Researcher: The target is a histidine kinase from Devosiaceae, possibly a single domain of it: MKPVTLPHPLYVQARGHLEQAIAVLSREPDAAPLIRLLDEAIDIAIELAHLPPSDITILRLTPSDEVRDKTGQE

The starting antibody Fv, with heavy (HC) and light (LC) chains each numbered sequentially, is: VH: QVQLKESGPGLVAPSQSLSITCTVSGFEFRYVSAHWVRQPPGKGLEWLGIIKASGATSYDSALMSRLSISKDNSKSQVFLKMNSLQSTDTAMYYCASYDILQVPPQAYWGQGTLVTVSA VL: DVLMTQTPLSLPVSLGDQASISCRSSQILQHGNRNAKLEWYLQKPGQSPKLLIYKASYRYSGVPDRFSGSGSGTDFTLKISGVEAEDLGVYYCFQSSENPYTFGGGTQLEIK

Folding the sequences together gives this model.
């Protein structure tokens, strides 16, 4: 059974800011290439928000001493 | 250098199950999302389902009771299982995948595998 | 489910003509100020489909600029300026804005 993960809140928040940037720029014809890049970035943010953490980001260790402990030693 | 290859059973008897494997290379598989699409001979494309990089799945409404899509990141493989085959399930079966981080996006299709449902 | 209706079903052209293919959805596909997740594919005989246009109007890498996509809401159009022999085949629209995702029925582009 595959685990269900909650969306990563920073990507959710970043998506909202990107959507606002597109809305601000929507009246500016010269902004079309920028809007395209922002639109594509939102798709990435949506996908990343739902990815499970990497083994490194699963630092179930809260100490700040090292990243290597991501090897699953808990 | 991305390559996708579907591998399936060819001929299947009615009421049996279908299993097709799509082997994907050239991507970091953690970031792979994949669709399954079929095409009956002489007919149009029919979307079956998707498995996202996250592992989340979605299926065609009419077929969802018979379909299962899964993936194995360690083998770089995506799987389609379909139960209770009928002659109307005869089709070319494609996997189509993309890297969710690719800009601009690049969708890659396998060459397909023909599945014939015949007594 | 979103029904995607393509017209025409068959489009005979002479080389060099402009071709125009319509795709209409049974629901609005657009969300806010972002382009709809609407794609156009070409399937040549004996080949897998190839992506031409994504998000309604963004041309995929390597696709000639004679291909252009437009539209929003429920009405989408693929235009081909100056049709070449390599453009012949079946064109499909595909929406991935709403689950389940759906293809249009296809439009065959052929020489008259």
């Amino acid at each position: 059974m595959k685990p269900v993960t909650l969306p990563h809140p920073l990507y959710v928040q970043a998506r909202g800011h990107l959507e606002q940037a597109i809305a601000v720029l929507s009246r500016e014809p010269d902004a079309a290439p920028l809007i395209r890049l922002l639109d594509e970035a939102i798709d990435i943010a949506i996908e990343l928000a739902h990815l499970p953490p990497s083994d490194i980001t699963i630092l179930r260790l809260t100490p700040s001493d090292e990243v290597r402990d991501k090897t699953g030693q808990e | 250098q991305v390559q996708l290859k579907e591998s399936g059973p060819g001929l299947v008897a009615p009421s049996q199950s279908l299993s097709i494997t799509c082997t994907v290379s050239g991507f970091e598989f953690r970031y792979v999302s994949a669709h399954w699409v079929r095409q009956p001979p002489g007919k149009g494309l029919e979307w079956l389902g998707i498995i996202k990089a996250s592992g989340a799945t979605s299926y065609d409404s009419a077929l969802m009771s018979r379909l299962s899509i899964s993936k194995d990141n360690s083998k770089s493989q995506v799987f389609l299982k379909m139960n209770s085959l009928q002659s109307t399930d005869t089709a070319m079966y494609y996997c189509a995948s993309y890297d969710i981080l690719q800009v601009p996006p690049q969708a890659y299709w396998g060459q397909g595998t023909l599945v014939t449902v015949s007594a | 489910d979103v029904l995607m209706t393509q017209t025409p079903l068959s489009l005979p052209v002479s080389l060099g003509d402009q071709a125009s293919i319509s795709c209409r959805s049974s629901q609005i596909l657009q969300h806010g100020n972002r382009n709809a997740k609407l794609e156009w594919y070409l399937q040549k005989p004996g080949q897998s489909p190839k992506l031409l246009i994504y998000k309604a109007s963004y041309r995929y890498s390597g696709v000639p600029d004679r291909f252009s996509g437009s539209g929003s809401g429920t009405d989408f159009t693929l235009k081909i300026s100056g049709v070449e022999a390599e453009d012949l085949g079946v064109y499909y629209c595909f929406q991935s804005s709403e689950n389940p995702y759906t293809f249009g029925g296809g439009t065959q582009l052929e020489i008259k």

Modeller: All structures and outcomes here come from computational prediction, not measurement.

Researcher: The first mutant has HC F29M, HC S58A and LC N33Y. Neither HC residue holds a contact, while LC Asn33 rests against target Ala23. Does it help or hurt?

Modeller: It is predicted to help, and becomes the working design. LC Tyr33 reaches target Ser26 as well as Ala23, while the HC positions stay clear. The ring probably covers more of the helix, though no change is tested alone.

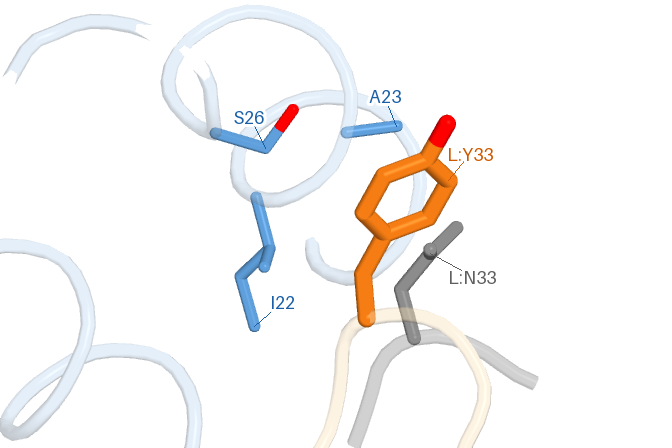
LC N33Y near target Ile22, Ala23 and Ser26, with the old binder overlaid on the new pose, the old side chain gray, the new orange and target residues blue. In every panel, a dashed line is a polar contact in that particular model; the description keeps to bonds found in a majority of the models.

Researcher: Characterise HC A56Y with LC R34N. HC Ala56 grazes target Val4. LC Arg34 forms salt bridges with target Asp39 and Asp43 and lies against Ile42, near the like-charged Arg15.

Modeller: Unfavourable: predicted binding suffers. The binder moves, LC Asn34 only brushes the target, and HC Tyr56 skims target Lys2. Losing the positive charge beside the aspartates is the likely cost.

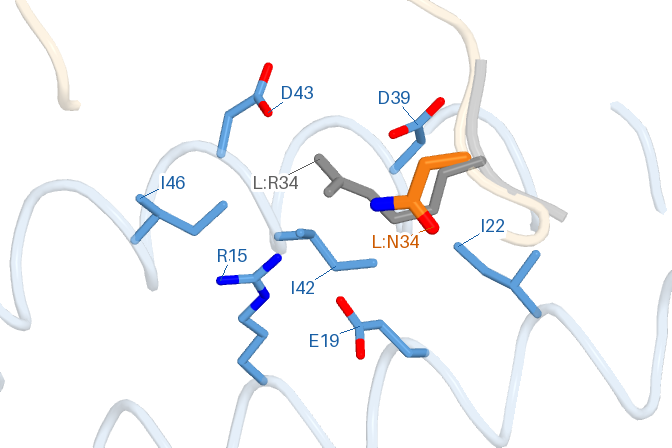
LC R34N among target Arg15, Glu19, Ile22, Asp39, Ile42, Asp43 and Ile46.

Researcher: Evaluate HC V103Y, LC Y33F and LC K55R. HC Val103 meets target Leu61 and makes backbone hydrogen bonds with Arg60 and Thr62. LC Tyr33 covers target Ala23 and Ser26, and LC Lys55 pairs with Asp39 and Asp43.

Modeller: Predicted affinity decreases. HC Tyr103 trades those contacts for target Leu37 and Glu40, and LC Arg55 keeps only the Asp43 salt bridge. Either could be responsible, whereas LC Phe33 preserves the tyrosine's contacts.

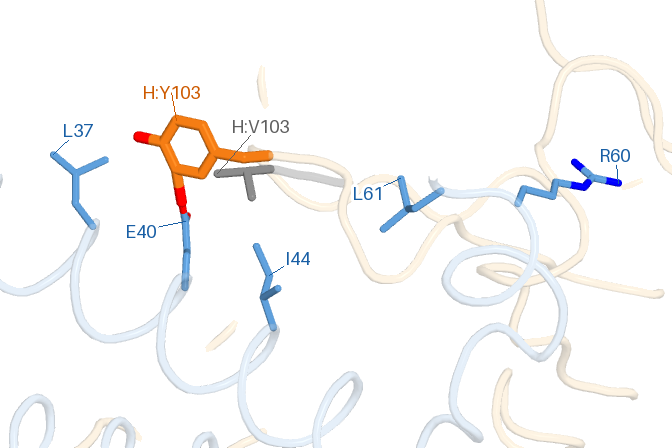
HC V103Y with target Leu37, Glu40, Ile44, Arg60 and Leu61.

Researcher: Do HC D99E, HC Y108N and LC N35D help or hurt? HC Asp99 pairs with target Arg60, HC Tyr108 touches target Lys70, and the LC Asn35 backbone hydrogen-bonds to target Asp39.

Modeller: Neither, by prediction. The binder repositions and both HC contacts vanish. LC Asp35 keeps the backbone bond despite facing a like charge, and LC Lys37 gains a salt bridge to target Asp43. Gains may offset losses, or the contacts with the target's tail may matter little.

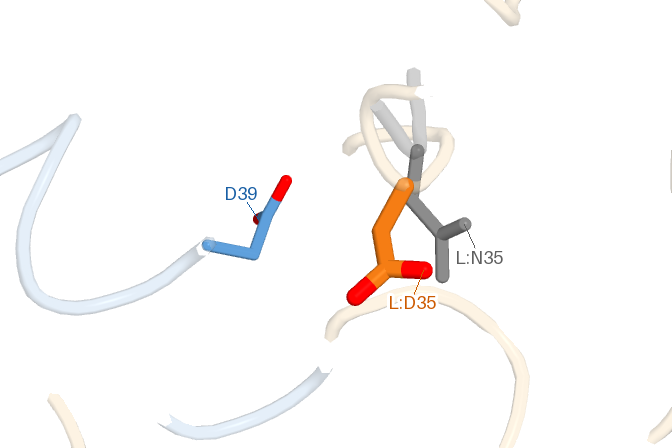
LC N35D beside target Asp39.

Researcher: Characterise HC A56Y, HC P105E and LC Y33D. HC Ala56 and HC Pro105 lightly touch target Val4 and Glu40 respectively, and LC Tyr33 lies over Ala23 and Ser26.

Modeller: Strongly unfavourable in prediction, with no reliable placement of the binder and so no contacts to interpret. Adding carboxylates against an acidic surface while removing a ring is a plausible cause.

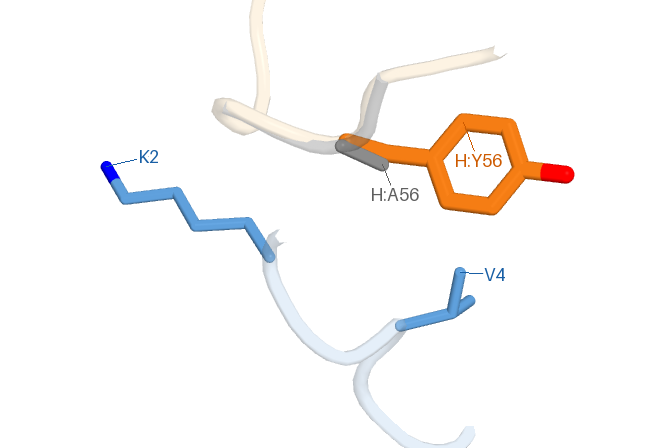
HC A56Y near target Lys2 and Val4, with the mutant overlaid on the earlier design's pose.

Researcher: Evaluate HC A53T, I100V and Y108F. Ala53 grazes target Leu51, Ile100 touches target Glu47 and Leu51, and Tyr108 meets target Lys70.

Modeller: No discernible effect on predicted affinity. In a shifted pose, HC Val100 keeps only Glu47, HC Thr53 settles against Leu51, and HC Phe108 leaves the target. The threonine may replace the coverage lost by shortening the isoleucine.

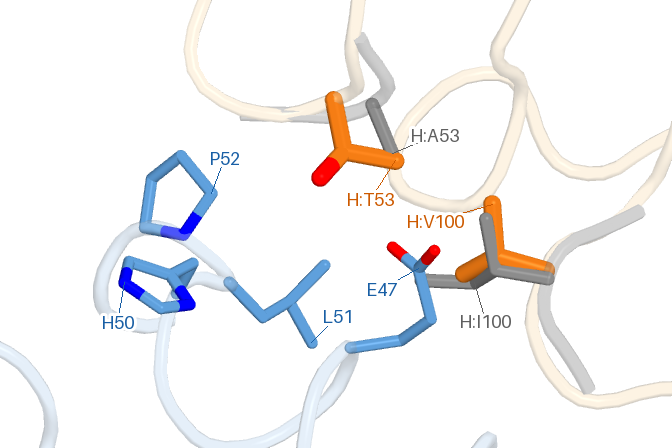
HC I100V and A53T with target Glu47, His50, Leu51 and Pro52.

Researcher: Do HC T57P, HC D99Q and LC K55E help or hurt? HC Thr57 brushes target Met1 and Lys2, HC Asp99 pairs with target Arg60, and LC Lys55 with Asp39 and Asp43.

Modeller: They are predicted to hurt badly. The binder moves, both HC positions lose contact, and LC Glu55 faces the aspartates with their own charge. That repulsion is the likeliest cause, since an earlier mutant lost the Arg60 pairing without evident cost.

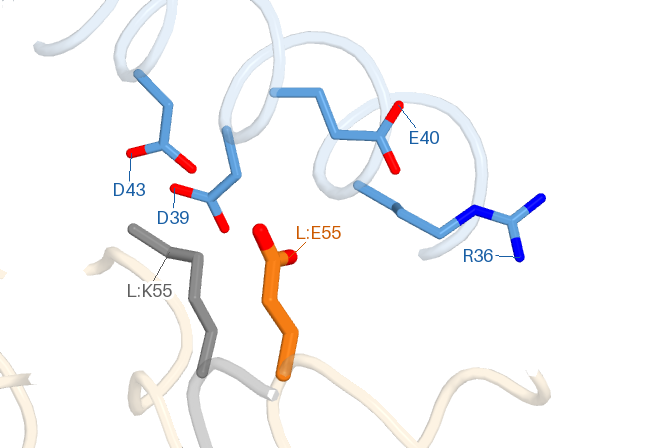
LC K55E with target Arg36, Asp39, Glu40 and Asp43.

Researcher: Characterise LC N35L with LC S97L. Asn35 has its backbone bond to target Asp39, and Ser97 has no lasting contact.

Modeller: Favourable: predicted binding improves, and this becomes the working design. LC Leu35 keeps the bond and nestles against target Arg36 and Asp39, while LC Lys37 gains a salt bridge to Asp43. Added nonpolar contact probably helps. LC Leu97 stays off the target, though it could act indirectly.

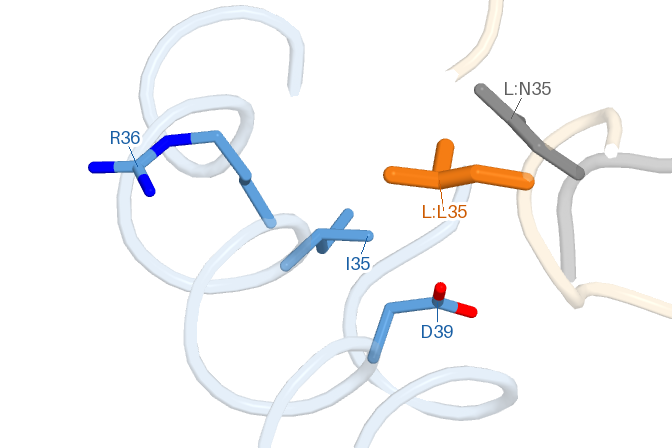
LC N35L with target Ile35, Arg36 and Asp39.

Researcher: Evaluate LC R34Y with LC Y58E. Arg34 pairs with target Asp39 and Asp43, and Tyr58 leans on target Arg36.

Modeller: Predicted affinity falls sharply, and the binder shifts. LC Tyr34 hydrogen-bonds to target Arg15 and Glu19, and LC Glu58 forms a salt bridge with Arg36. These apparently cannot make up for the lost aspartate pairings and the extra negative charge.

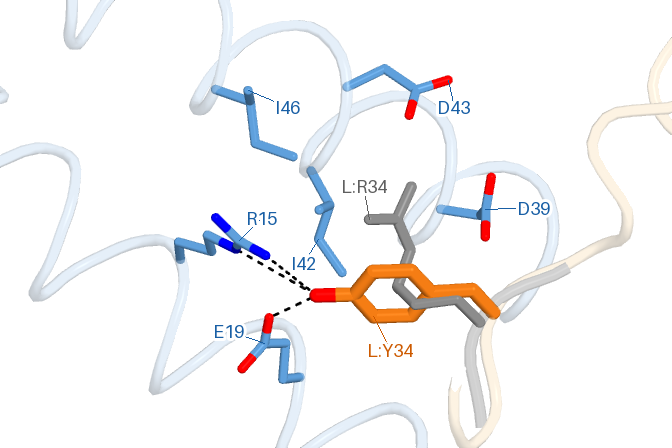
LC R34Y among target Arg15, Glu19, Asp39, Ile42, Asp43 and Ile46.

Researcher: Do HC A58G and LC Y54F help or hurt? HC Ala58 now touches target Met1. LC Tyr54, a framework residue, lies against target Arg36 and hydrogen-bonds to it and Glu40.

Modeller: Neither, the prediction says. HC Gly58 hardly reaches Met1, and LC Phe54 loses the hydrogen bonds but stays against Arg36. The hydroxyl seems dispensable here.

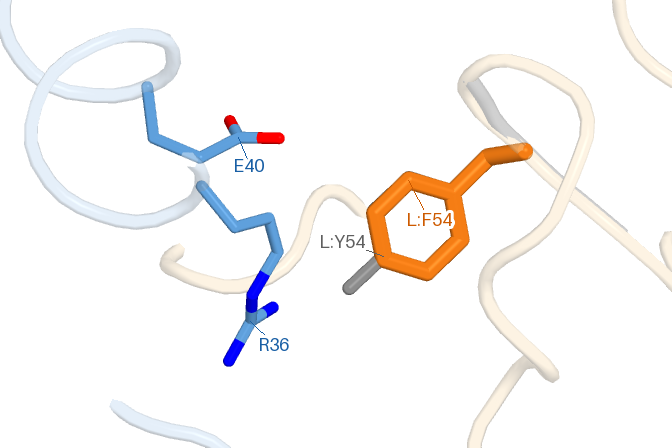
LC Y54F with target Arg36 and Glu40, the old binder overlaid on the new pose.

Researcher: Characterise HC L101I with LC R34H. HC Leu101 touches target Leu48, and LC Arg34 bridges target Asp39 and Asp43.

Modeller: Unfavourable: modelled binding suffers. HC Ile101 retains Leu48, while LC His34 keeps target Ile42 but exchanges the aspartates for a hydrogen bond to Glu19. Shorter and mostly uncharged, histidine is probably a poor substitute for arginine.

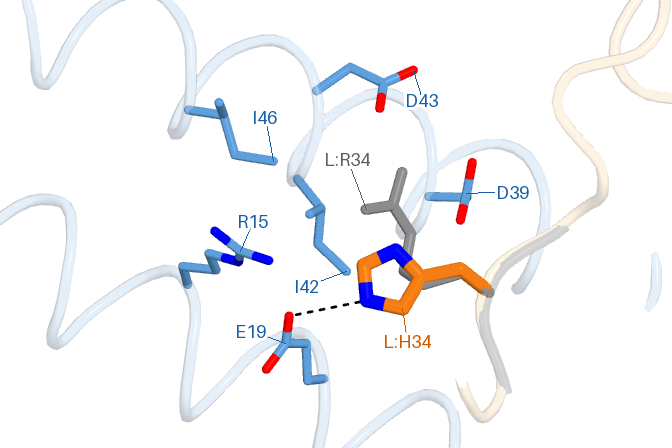
LC R34H among target Arg15, Glu19, Asp39, Ile42, Asp43 and Ile46.

Researcher: Evaluate LC L35F with LC Y58K. Leu35 sits against target Arg36 and Asp39, and Tyr58 against Arg36.

Modeller: Predicted affinity drops steeply. LC Phe35 keeps its contacts and adds target Ile35, but LC Lys58 puts positive charge beside Arg36, and LC Tyr54 loses its hydrogen bonds. I suspect repulsion, although the bulkier phenylalanine may contribute.

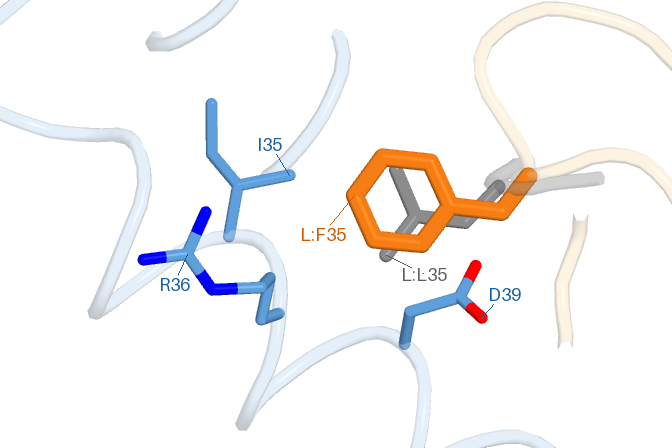
LC L35F with target Ile35, Arg36 and Asp39.

Researcher: Do HC S33R, LC R34S and LC L35K help or hurt? HC Ser33 grazes target Glu47, LC Arg34 pairs with target Asp39 and Asp43, and LC Leu35 contacts Arg36 and Asp39.

Modeller: They hurt greatly in prediction. HC Arg33 gains a salt bridge to Glu47, but the binder shifts and LC Ser34 and Lys35 only skim the target. Positive charge elsewhere does not seem to compensate for weakening this LC loop's hold.

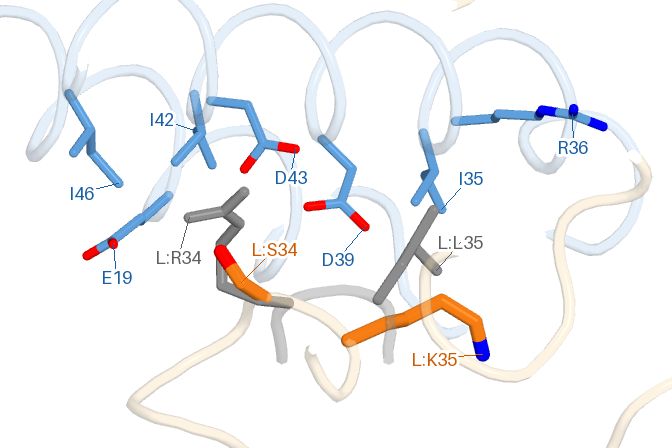
LC R34S and L35K with target Glu19, Ile35, Arg36, Asp39, Ile42, Asp43 and Ile46.

Researcher: Characterise LC H31E with LC A36P. Neither original residue maintains a target contact.

Modeller: Neutral: predicted binding is essentially unaltered. LC Glu31 just reaches target Arg15 and LC Pro36 stays clear, so both are probably too peripheral to matter.

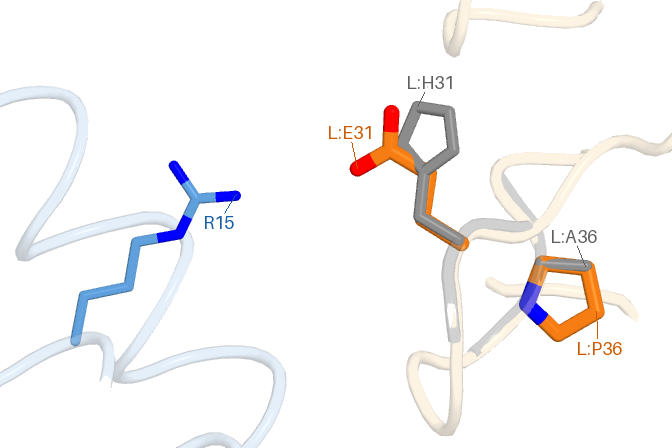
LC H31E and A36P with target Arg15, the old binder overlaid on the new pose.

Researcher: Evaluate HC L101F, HC V103A and LC L35N. HC Leu101 touches target Leu48, HC Val103 now brushes target Leu37, Glu40 and Ile44, and LC Leu35 contacts Arg36 and Asp39.

Modeller: Predicted affinity decreases. HC Phe101 adds Ile44, but HC Ala103 loses contact and LC Asn35 gives up Arg36. That fits leucine being useful at LC 35, though the smaller HC 103 could also matter.

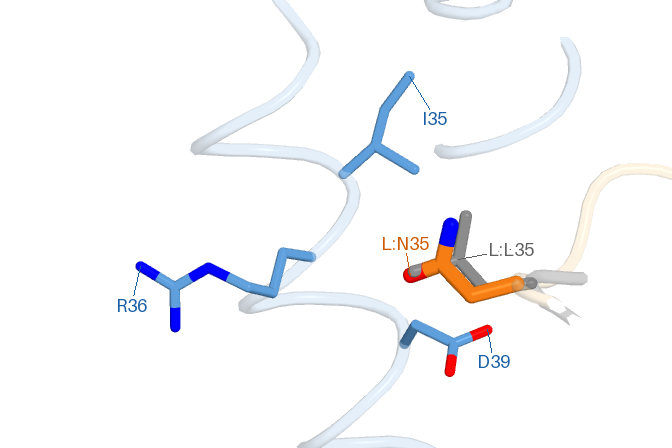
LC L35N with target Ile35, Arg36 and Asp39.

Researcher: Do HC I100T, LC L35V and LC Y54F help or hurt? HC Ile100 touches target Glu47, LC Leu35 meets target Arg36 and Asp39, and LC Tyr54 bonds to Arg36 and Glu40.

Modeller: They are predicted to hurt. HC Thr100 keeps Glu47, but LC Val35 and Phe54 both lose Arg36. Since Y54F was tolerated earlier, valine's shorter reach is a reasonable suspect, as is the more polar threonine.

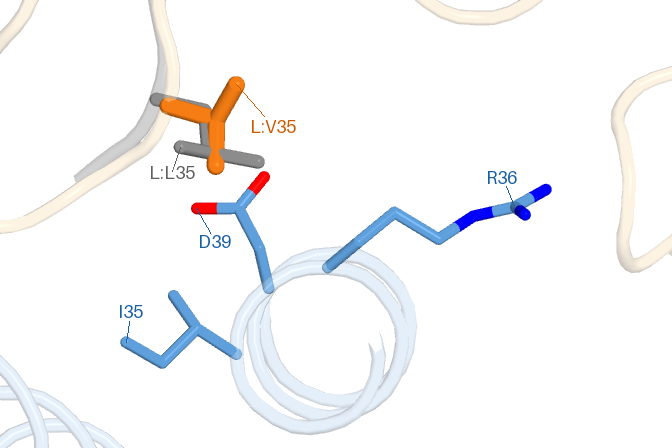
LC L35V with target Ile35, Arg36 and Asp39.

Researcher: Characterise HC D99H, HC P105R and LC K37R. HC Asp99 now has no stable contact, HC Pro105 grazes target Glu40, and LC Lys37 pairs with target Asp43.

Modeller: Favourable: predicted binding improves, making this the working design. HC Arg105 forms a salt bridge with target Glu47 and hydrogen-bonds to Glu40 and the Asp43 backbone. LC Arg37 pairs with both Asp39 and Asp43, while HC His99 stays clear. Together they probably suit the acidic helix better.

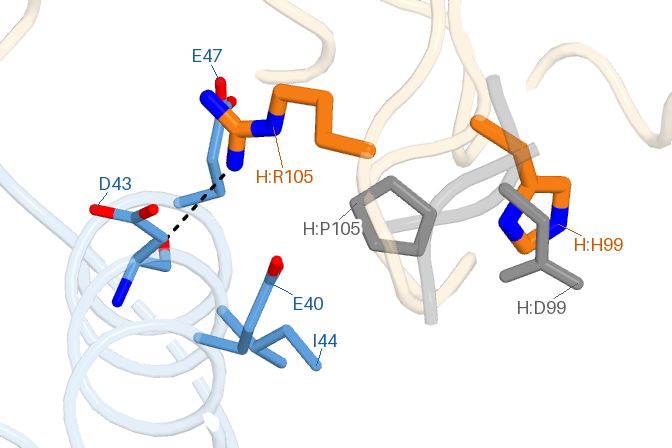
HC P105R and D99H with target Glu40, Asp43, Ile44 and Glu47.

Researcher: Evaluate HC L101F with HC R105W. Leu101 touches target Leu48, and Arg105 bonds to target Glu40, Asp43 and Glu47.

Modeller: No discernible effect on predicted affinity. HC Phe101 adds target Ile44, and HC Trp105 lies over Asp43 and Glu47 without the polar bonds. Broader contact may compensate, so charge at HC 105 does not look essential.

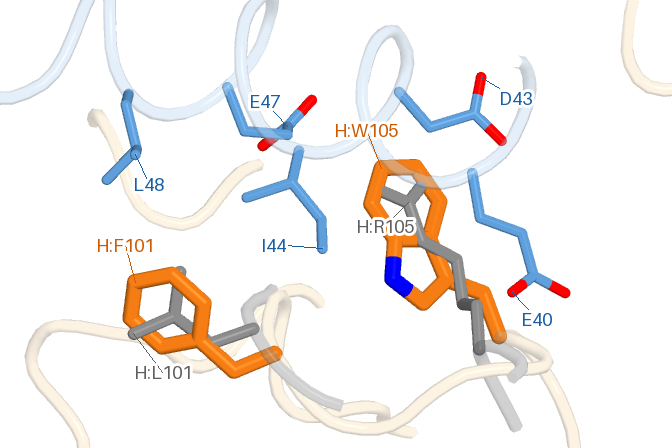
HC R105W and L101F with target Glu40, Asp43, Ile44, Glu47 and Leu48.

Researcher: Which design is best overall?

Modeller: The working design, carrying HC F29M, S58A, D99H and P105R with LC N33Y, N35L, K37R and S97L. It is predicted to bind far better than the start, with a confidently modelled interface: VH: QVQLKESGPGLVAPSQSLSITCTVSGFEMRYVSAHWVRQPPGKGLEWLGIIKASGATAYDSALMSRLSISKDNSKSQVFLKMNSLQSTDTAMYYCASYHILQVPRQAYWGQGTLVTVSA VL: DVLMTQTPLSLPVSLGDQASISCRSSQILQHGYRLARLEWYLQKPGQSPKLLIYKASYRYSGVPDRFSGSGSGTDFTLKISGVEAEDLGVYYCFQSLENPYTFGGGTQLEIK

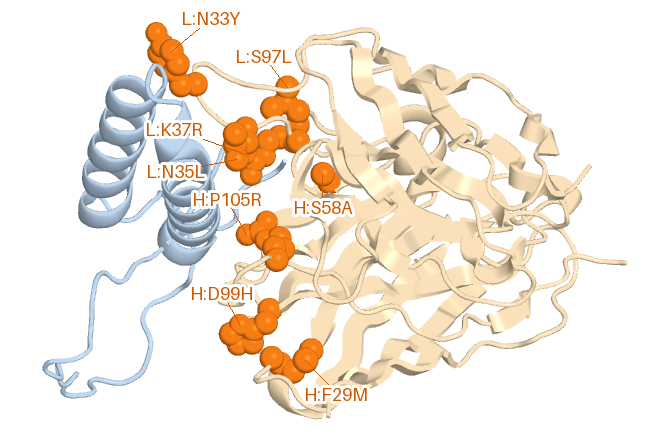
The whole final complex, with the target pale blue, the binder pale orange and side chains that differ from the start as orange spheres.

Researcher: What does this target want from a binder?

Modeller: The predictions favour positive side chains along the acidic helix face formed by target Asp39, Glu40, Asp43 and Glu47. LC Arg34, Arg37 and Lys55 meet the aspartates, while HC Lys52 and Arg105 meet Glu47. Tryptophan also serves at HC 105, at least alongside HC Phe101.

Around those charges they favour an aromatic ring at LC 33 over target Ala23 and Ser26, and LC Leu35 with rings at LC 54 and 58 against target Arg36. HC 100 and 101 suit nonpolar side chains beside target Glu47 and Leu48.

They disfavour replacing LC Arg34 or Leu35, putting acid at LC 33 or 55 or HC 105, and putting either charge at LC 58. Every mutant combines changes, so these preferences remain inferences.